Client: What is the target, and where does the binder sit?

Consultant: It is a PilZ domain-containing protein from Pseudomonadales, possibly just one domain of it. The site is a largely hydrophobic surface of helices and adjoining loops, edged by charged residues.

Client: The target sequence is: MRQFLRHPTEMPVELVPRKGAHVPLQRLHDISLGGVACNSTRAFRCGTYIELCIPLLGELARFSGTVAWCRKQVQDFLVGIAFVDEENMFRARMVEQICLIEQYRKQREEAVGHALAPEAVAQEWIAAHAADFAPV

The starting binder is: NAFEKFKKEVKSLSKDFIKKLKKAGKEKLAKRFQKLFDEMIEEEKKEAEKYDEEELAEKLGYELTYIKLFIKGYEAKLKKEEEKQ

Folding the sequences together gives this model.
């Protein structure tokens, strides 16, 4: 079963190849246990080793993998990066969770009509879903 | 200030997490995480000088929330692995 949640909020991401310029501040399109898709201003060849960073989340949201596919879009590219190791899969699950938390916070704010503290909403969500953090 | 608050909270969270890893027999992993948290604090110290206080507080608050999520998820992972043995 694929745990493929579409990210409704577009988290800023940076692509860091071993050679050449970083691709800063692109958006996260899709993240799953097996990989990630994000926009890029440049193309990458399949098999290229690449790191993906999510600057807002720091060092615990650094992923390494290989380019599995790259598709031309109207103004940019969509790049798919594959992970195979358990550590990147765990990190991918945690990133999915914080995206869900952010979506939940926005829904709660819309319902209550005022801003909610992100830390309080995150604690509420974590307490309700702690058992769901099982590893792949 | 925001950085000092962040540093204090990360040190507290990482200390508890590292202790749990060692108790679970995960010494090598605990050493890797200790290094990662130390490097994280040093990097954010350098970055802190680039932001005004309000911007820094927002940035570090979001990162701290993710650190808490990460630790809770990892602890749940370890507990689940132990329960089936």
């Amino acid at each position: 079963m694929r745990q493929f949640l579409r990210h409704p909020t577009e988290m800023p991401v940076e692509l860091v190849p071993r050679k050449g310029a970083h691709v800063p501040l692109q958006r996260l399109h899709d993240i799953s246990l097996g990989g990630v898709a994000c926009n890029s201003t440049r193309a990458f060849r399949c098999g290229t080793y690449i790191e993906l960073c999510i600057p807002l989340l720091g060092e615990l949201a650094r992923f390494s993998g290989t380019v599995a596919w790259c598709r031309k879009q109207v103004q940019d590219f969509l790049v798919g990066i594959a992970f195979v190791d358990e550590e990147n899969m765990f990190r991918a699950r945690m990133v999915e969770q914080i995206c869900l938390i952010e979506q939940y916070r926005k829904q709660r704010e819309e319902a209550v009509g005022h801003a909610l503290a992100p830390e309080a909403v995150a604690q509420e969500w974590i307490a309700a879903h702690a058992a769901d953090f099982a590893p792949v | 200030n925001a950085f000092e608050k962040f540093k204090k909270e990360v040190k507290s969270l990482s200390k508890d997490f590292i202790k749990k890893l060692k108790k679970a027999g995960k010494e090598k992993l605990a050493k890797r995480f200790q290094k990662l948290f130390d490097e994280m604090i040093e990097e954010e110290k350098k970055e802190a000088e680039k932001y005004d206080e309000e911007e820094l507080a927002e940035k570090l608050g979001y990162e701290l929330t993710y650190i808490k999520l990460f630790i809770k998820g990892y602890e749940a992972k370890l507990k689940k692995e132990e329960e089936k043995q």

Consultant: All structures and binding changes here come from computer prediction, not measurement. Each variant is compared with the parent, the best design so far. Substitutions are in the binder, and the residues they touch are the target's.

Client: Tyr66, in the binder's third helix, packs against Leu57, Leu60, Ala61, Met94, Val95 and Ile98 and hydrogen-bonds to Leu60's backbone. Does p.Tyr66Asn weaken or strengthen binding?

Consultant: It weakens predicted binding sharply, leaving no reliable pose. Small, polar asparagine probably cannot fill the greasy pocket the ring occupies.

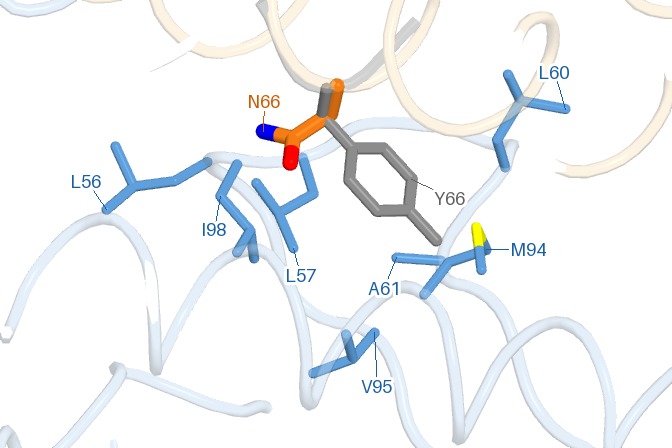
p.Tyr66Asn on the parent's pose near Leu57, Leu60 and Met94, with the old side chain gray, the new orange and target residues blue. Only one of the repeated predictions is pictured each time, with dashes for its possible hydrogen bonds; some don't hold up in repeat predictions, and the text doesn't count them.

Client: Phe70 rests on Leu60 and Phe90, while Lys80 grazes Ala134. Judge p.Phe70Val/p.Lys80Leu: does binding drop?

Consultant: No, it is predicted to hold steady, so the parent stays. The binder shifts, placing Val70 on Met94 and Ile98, and Leu80 on Ala130 and Ala131. New salt bridges to the target's Glu86 may offset binder Tyr66 leaving Leu60 and Met94.

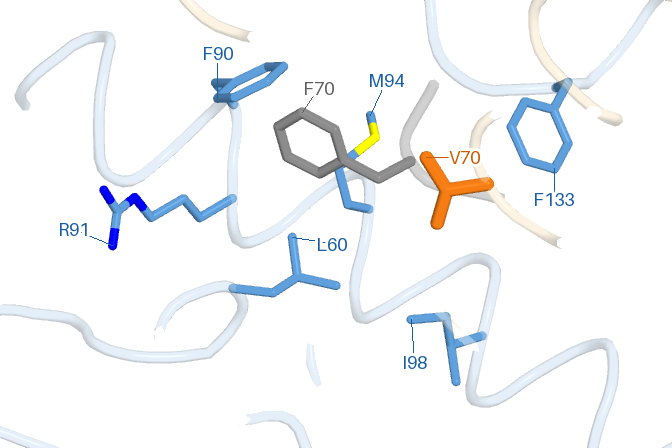
p.Phe70Val with target Leu60, Phe90, Met94 and Ile98.

Client: Ala76 skims Phe133; Lys77 pairs with Glu86 and lies against Phe90 and Pro135. With p.Ala76Glu/p.Lys77Ala, does the binder hold on any differently?

Consultant: Yes, it loses hold badly in the model, with no dependable placement. Removing a salt bridge or putting charge beside an aromatic ring could each be responsible.

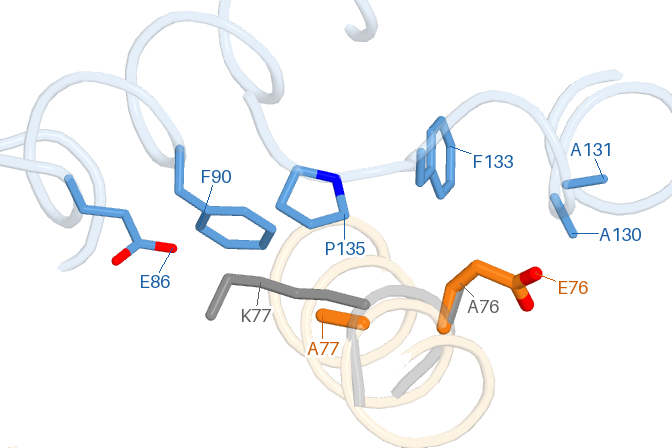
p.Ala76Glu/p.Lys77Ala on the parent's pose, with target Glu86, Phe90 and Phe133.

Client: Gly61 brushes Glu119, Tyr62 contacts Leu56, Leu57 and Ile98, and Phe70 contacts Leu60 and Phe90. What is the expected affinity change for p.Gly61Ala/p.Tyr62Trp/p.Phe70Leu?

Consultant: A predicted decrease. The pose moves: Ala61 has no lasting partner, Trp62 meets Pro118, and Leu70 meets Met94. Binder Tyr66 leaves Leu60, suggesting poorer seating in the pocket.

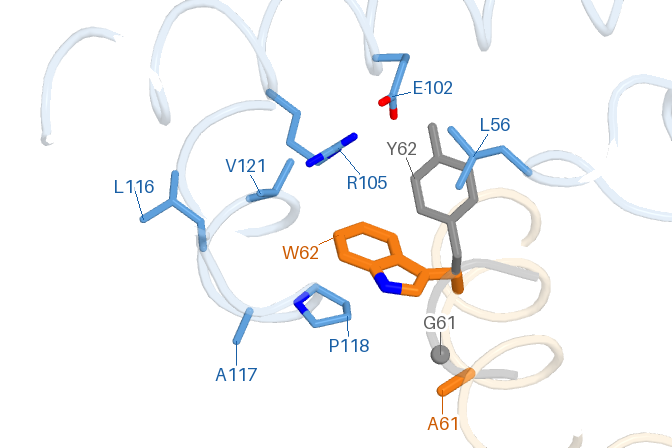
p.Gly61Ala/p.Tyr62Trp with target Leu56, Glu102 and Pro118.

Client: Leu69 nestles among Met94, Gln97, Ile98, Ile101, Ile126 and Phe133. Is p.Leu69Glu a help, a hindrance or neither?

Consultant: A hindrance, the model says. The binder sits differently, and Glu69 keeps only Ile126 and Phe133. Burying a carboxylate among these mostly oily side chains is probably too costly.

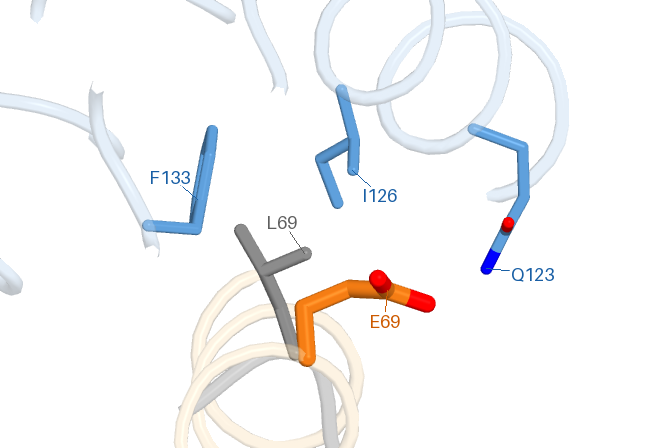
p.Leu69Glu, with the old binder laid onto the new pose, near target Gln123, Ile126 and Phe133.

Client: Arg32, in the second helix, forms a salt bridge with Glu87. Tyr62 lies on Leu56, Leu57 and Ile98, and Lys80 grazes Ala134. How is binding affected by p.Arg32Leu/p.Tyr62Phe/p.Lys80His?

Consultant: Negatively, by prediction. In a shifted pose, Leu32 finds Phe90 and His80 finds Ala131, but Phe62 hardly reaches Leu56. Binder Leu36 and Tyr66 both leave Leu60, which may outweigh the gains.

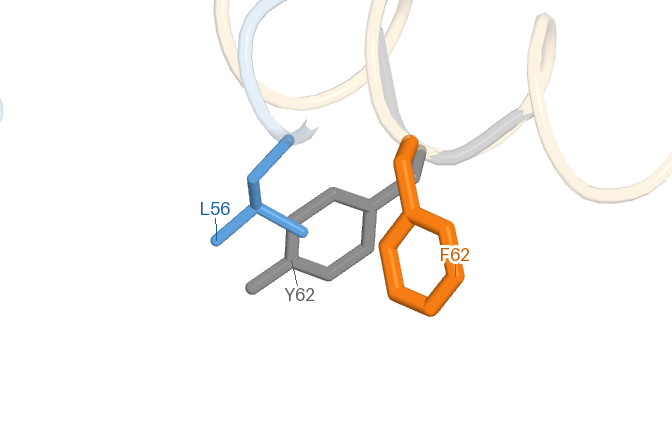
p.Tyr62Phe, with the old binder laid onto the new pose, beside target Leu56.

Client: Leu69 fills the patch around Met94 and Ile98, Lys72 leans on Ile126, and Ala76 skims Phe133. Does p.Leu69Met/p.Lys72Arg/p.Ala76Met weaken or strengthen binding?

Consultant: It weakens computed binding, and the pose becomes uncertain. Longer side chains may crowd this face of the helix, though none can be singled out.

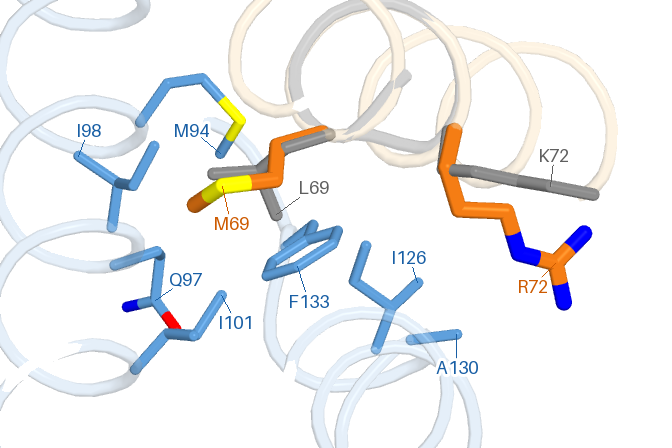
p.Leu69Met/p.Lys72Arg on the parent's pose, with target Met94, Ile126 and Phe133.

Client: Phe33 lightly touches Leu60, Gly73 sits just off Phe90, Met94 and Phe133, and Tyr74 rests on Phe90. Judge p.Phe33Tyr/p.Gly73Ser/p.Tyr74Phe: does binding drop?

Consultant: Yes, predicted binding drops steeply, with no trustworthy pose. Glycine may allow a close approach that serine blocks, but the other substitutions could also matter.

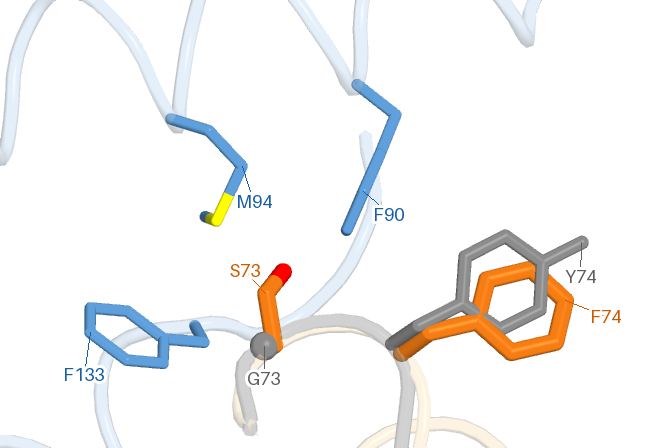
p.Gly73Ser/p.Tyr74Phe on the parent's pose, with target Phe90, Met94 and Phe133.

Client: Tyr62 covers Leu56, Leu57 and Ile98, and Ala76 borders Phe133. Does p.Tyr62Arg/p.Ala76Glu hold on any differently?

Consultant: Yes, the modelled hold is far weaker, and no convincing pose emerges. Both substitutions bring charge to hydrophobic surfaces. p.Ala76Glu recurs in a large loss, but is not isolated.

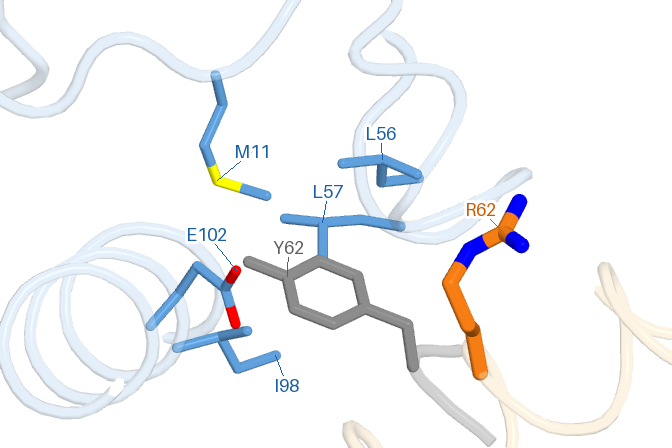
p.Tyr62Arg with target Leu56, Leu57, Ile98 and Glu102.

Client: Lys59 brushes Leu56, Glu63 lies along Leu57 and Gly58, and Ala76 borders Phe133. What is the expected affinity change for p.Lys59Met/p.Glu63Ser/p.Ala76Phe?

Consultant: A large predicted decrease, again without a credible pose. Every enlargement at binder position 76 has accompanied a loss, so space there may be tight.

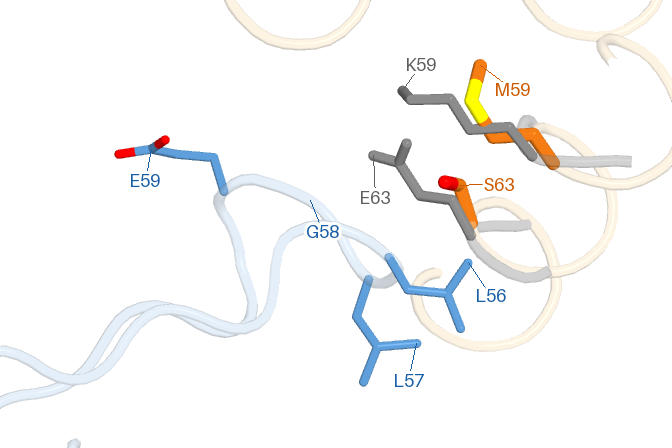
p.Lys59Met/p.Glu63Ser with target Leu56, Leu57 and Gly58.

Client: Glu63 meets Leu57 and Gly58, and Phe70 meets Leu60 and Phe90. Your verdict on p.Glu63Met/p.Phe70Met?

Consultant: A predicted hindrance. Met63 keeps the same partners, but Met70 moves to Met94 and binder Tyr66 loses Leu60 and Met94. Each replacement of Phe70 has come with a shifted pose, so its ring may help position the helix.

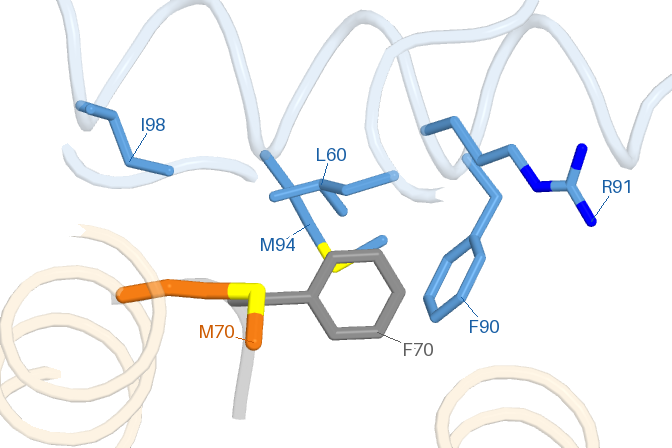
p.Phe70Met with target Leu60, Phe90 and Met94.

Client: Arg32 pairs with Glu87, Leu36 presses on Glu59 and Leu60, and Thr65 grazes Glu119 and Ala122. How is binding affected by p.Arg32Gln/p.Leu36Phe/p.Thr65His?

Consultant: Negatively, in the prediction, and the placement is unclear. The new rings may be too bulky, but no contacts are available to confirm that.

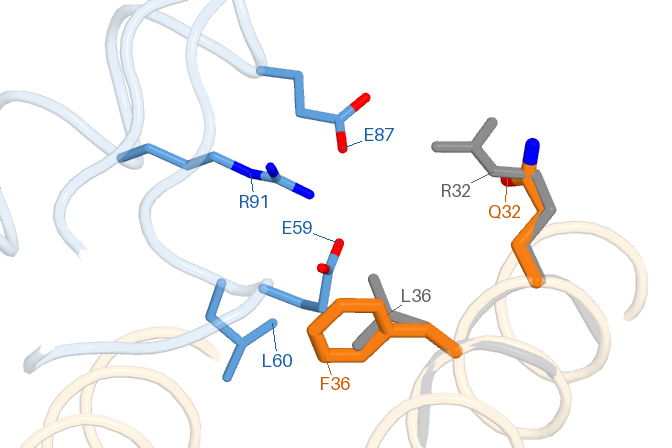
p.Arg32Gln/p.Leu36Phe on the parent's pose, with target Glu59, Leu60 and Glu87.

Client: Arg32 has that bridge to Glu87, and Met40, also in the second helix, touches Leu60. Does p.Arg32Gln/p.Met40Asn weaken or strengthen binding?

Consultant: It strengthens predicted binding and becomes the parent. Gln32 has no stable partner, and Asn40 lies against Glu59. Binder Phe37 now reaches Leu60, while binder Tyr66 and Phe70 engage Arg91. The shorter residue at 40 may let the target's loop settle closer, though the substitutions share the credit.

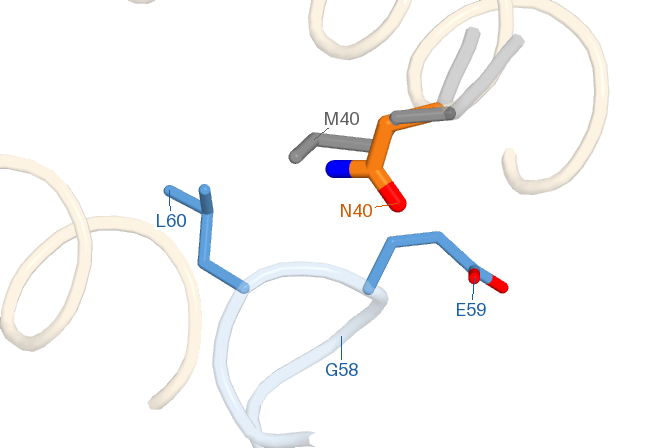
p.Met40Asn with target Gly58, Glu59 and Leu60.

Client: Gln32 now makes no lasting contact. Judge p.Gln32Lys: does binding drop?

Consultant: No, computed binding holds steady, and the parent keeps glutamine. Lys32 finds no partner either, so positive charge here seems unnecessary.

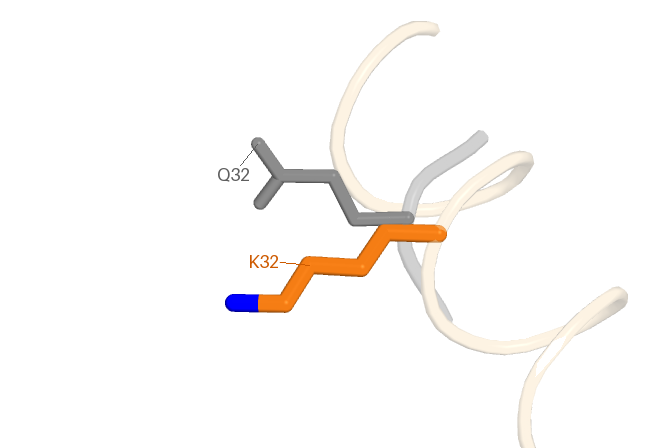
p.Gln32Lys, with no target residue close enough to draw.

Client: Leu69 currently touches Met94, Gln97, Ile98, Ile126 and Phe133. Does p.Leu69Val hold on any differently?

Consultant: Yes, it holds on better in the model and is carried forward. Val69 keeps all those partners except Ile98, and binder Lys80 moves its backbone hydrogen bonding from Pro135 and Val136 to Ala134. A smaller residue that remains hydrophobic, unlike glutamate, may seat the helix more comfortably.

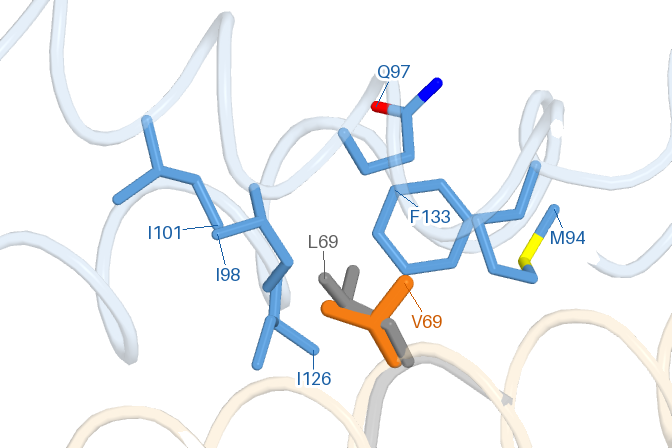
p.Leu69Val with target Met94, Gln97, Ile126 and Phe133.

Client: Glu63 still lies along Leu57 and Gly58, and Lys68 brushes Gln123 and Ile126. What is the expected affinity change for p.Glu63Gln/p.Lys68Met?

Consultant: A predicted decrease. Gln63 keeps its partners, and Met68 packs against Glu119, Ala122 and Gln123. Binder Tyr66 and Lys80 lose backbone hydrogen bonds, but other contacts form, including a salt bridge to the target's Arg105, so the contacts leave the drop unexplained.

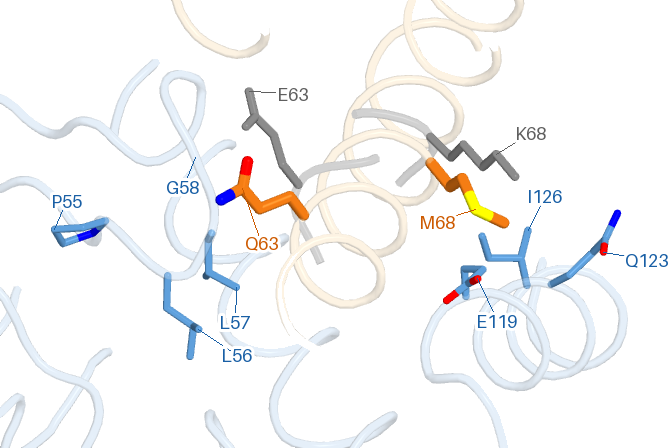
p.Glu63Gln/p.Lys68Met with target Leu57, Gly58, Glu119 and Gln123.

Client: Glu63 has those same neighbours, Thr65 rests on Ile98 and Ala122, and Tyr66 fills its pocket, hydrogen-bonding to the backbones of Leu60 and Arg91. Your verdict on p.Glu63Asn/p.Thr65Ser/p.Tyr66Phe?

Consultant: A predicted help, and the new parent. Asn63 only skims the loop, while Ser65 hydrogen-bonds to the backbones of Pro118 and Glu119. Phe66 keeps the pocket packing without the hydroxyl. Given the loss with asparagine at 66, the ring appears to be what matters there, although the gain belongs to the whole set.

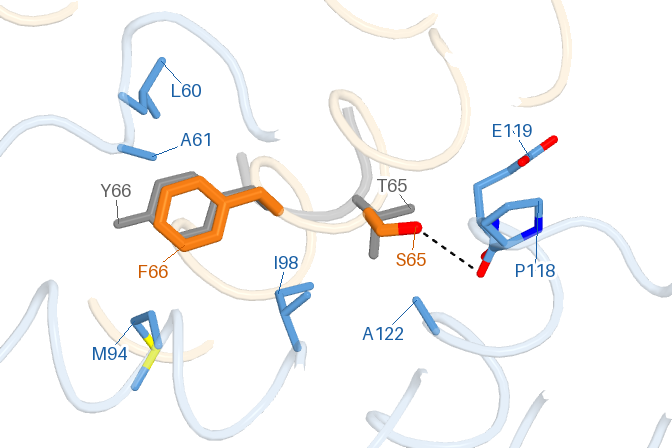
p.Thr65Ser/p.Tyr66Phe with target Leu60, Met94, Pro118 and Glu119.

Client: Glu43, in the second helix, now sits against the target's Glu59, like charge beside like. How is binding affected by p.Glu43Val?

Consultant: It isn't, really, as predicted, so the parent stands. Val43 still touches Glu59. The repulsion may be mild, perhaps screened by water.

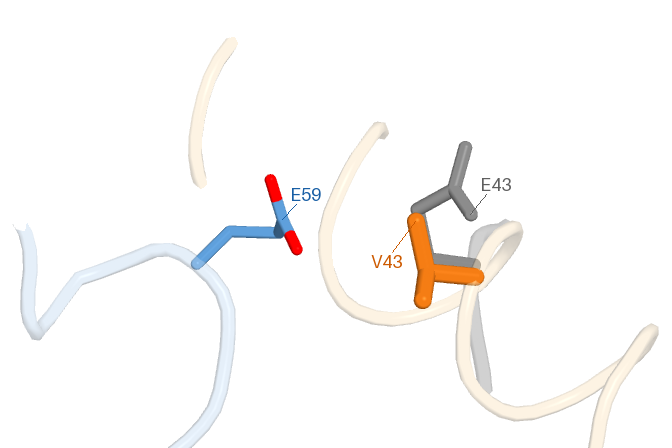
p.Glu43Val beside target Glu59.

Client: Which design is best overall?

Consultant: The one carrying p.Arg32Gln/p.Met40Asn/p.Glu63Asn/p.Thr65Ser/p.Tyr66Phe/p.Leu69Val. It is predicted to bind far better than the start, with a confidently modelled interface.

Its sequence is: NAFEKFKKEVKSLSKDFIKKLKKAGKEKLAKQFQKLFDENIEEEKKEAEKYDEEELAEKLGYNLSFIKVFIKGYEAKLKKEEEKQ

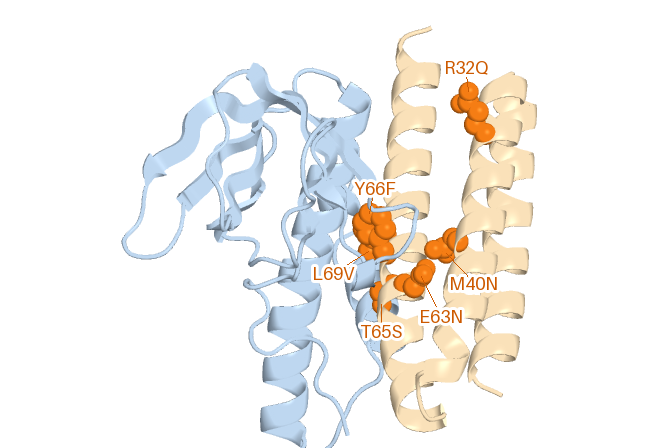
The final complex, with the target pale blue, the binder pale orange and side chains differing from the start as orange spheres.

Client: So what does this target want from a binder?

Consultant: The predictions favor a hydrophobic core on the third helix: an aromatic ring at binder position 66 in the pocket lined by Leu57, Leu60, Met94 and Ile98, a compact valine at 69 against Met94, Ile126 and Phe133, and phenylalanine at 70 on Leu60 and Phe90. Binder Leu36 and Phe37 also cover Leu60.

Around that core, the favored design has small polar residues that bond to the target's backbone, Asn40 to Glu59 and Ser65 to Pro118 and Glu119. Binder Tyr62 hydrogen-bonds to Glu102 and Arg105, while binder Glu58 and Lys77 form salt bridges with Arg105 and Glu87, respectively. Charge at binder positions 32 and 43 seems to matter little.

The predictions argue against a small polar residue at 66 or an acid at 69. More tentatively, since these changes come only in combinations, they discourage replacing binder Tyr62 or enlarging binder Gly73 and Ala76.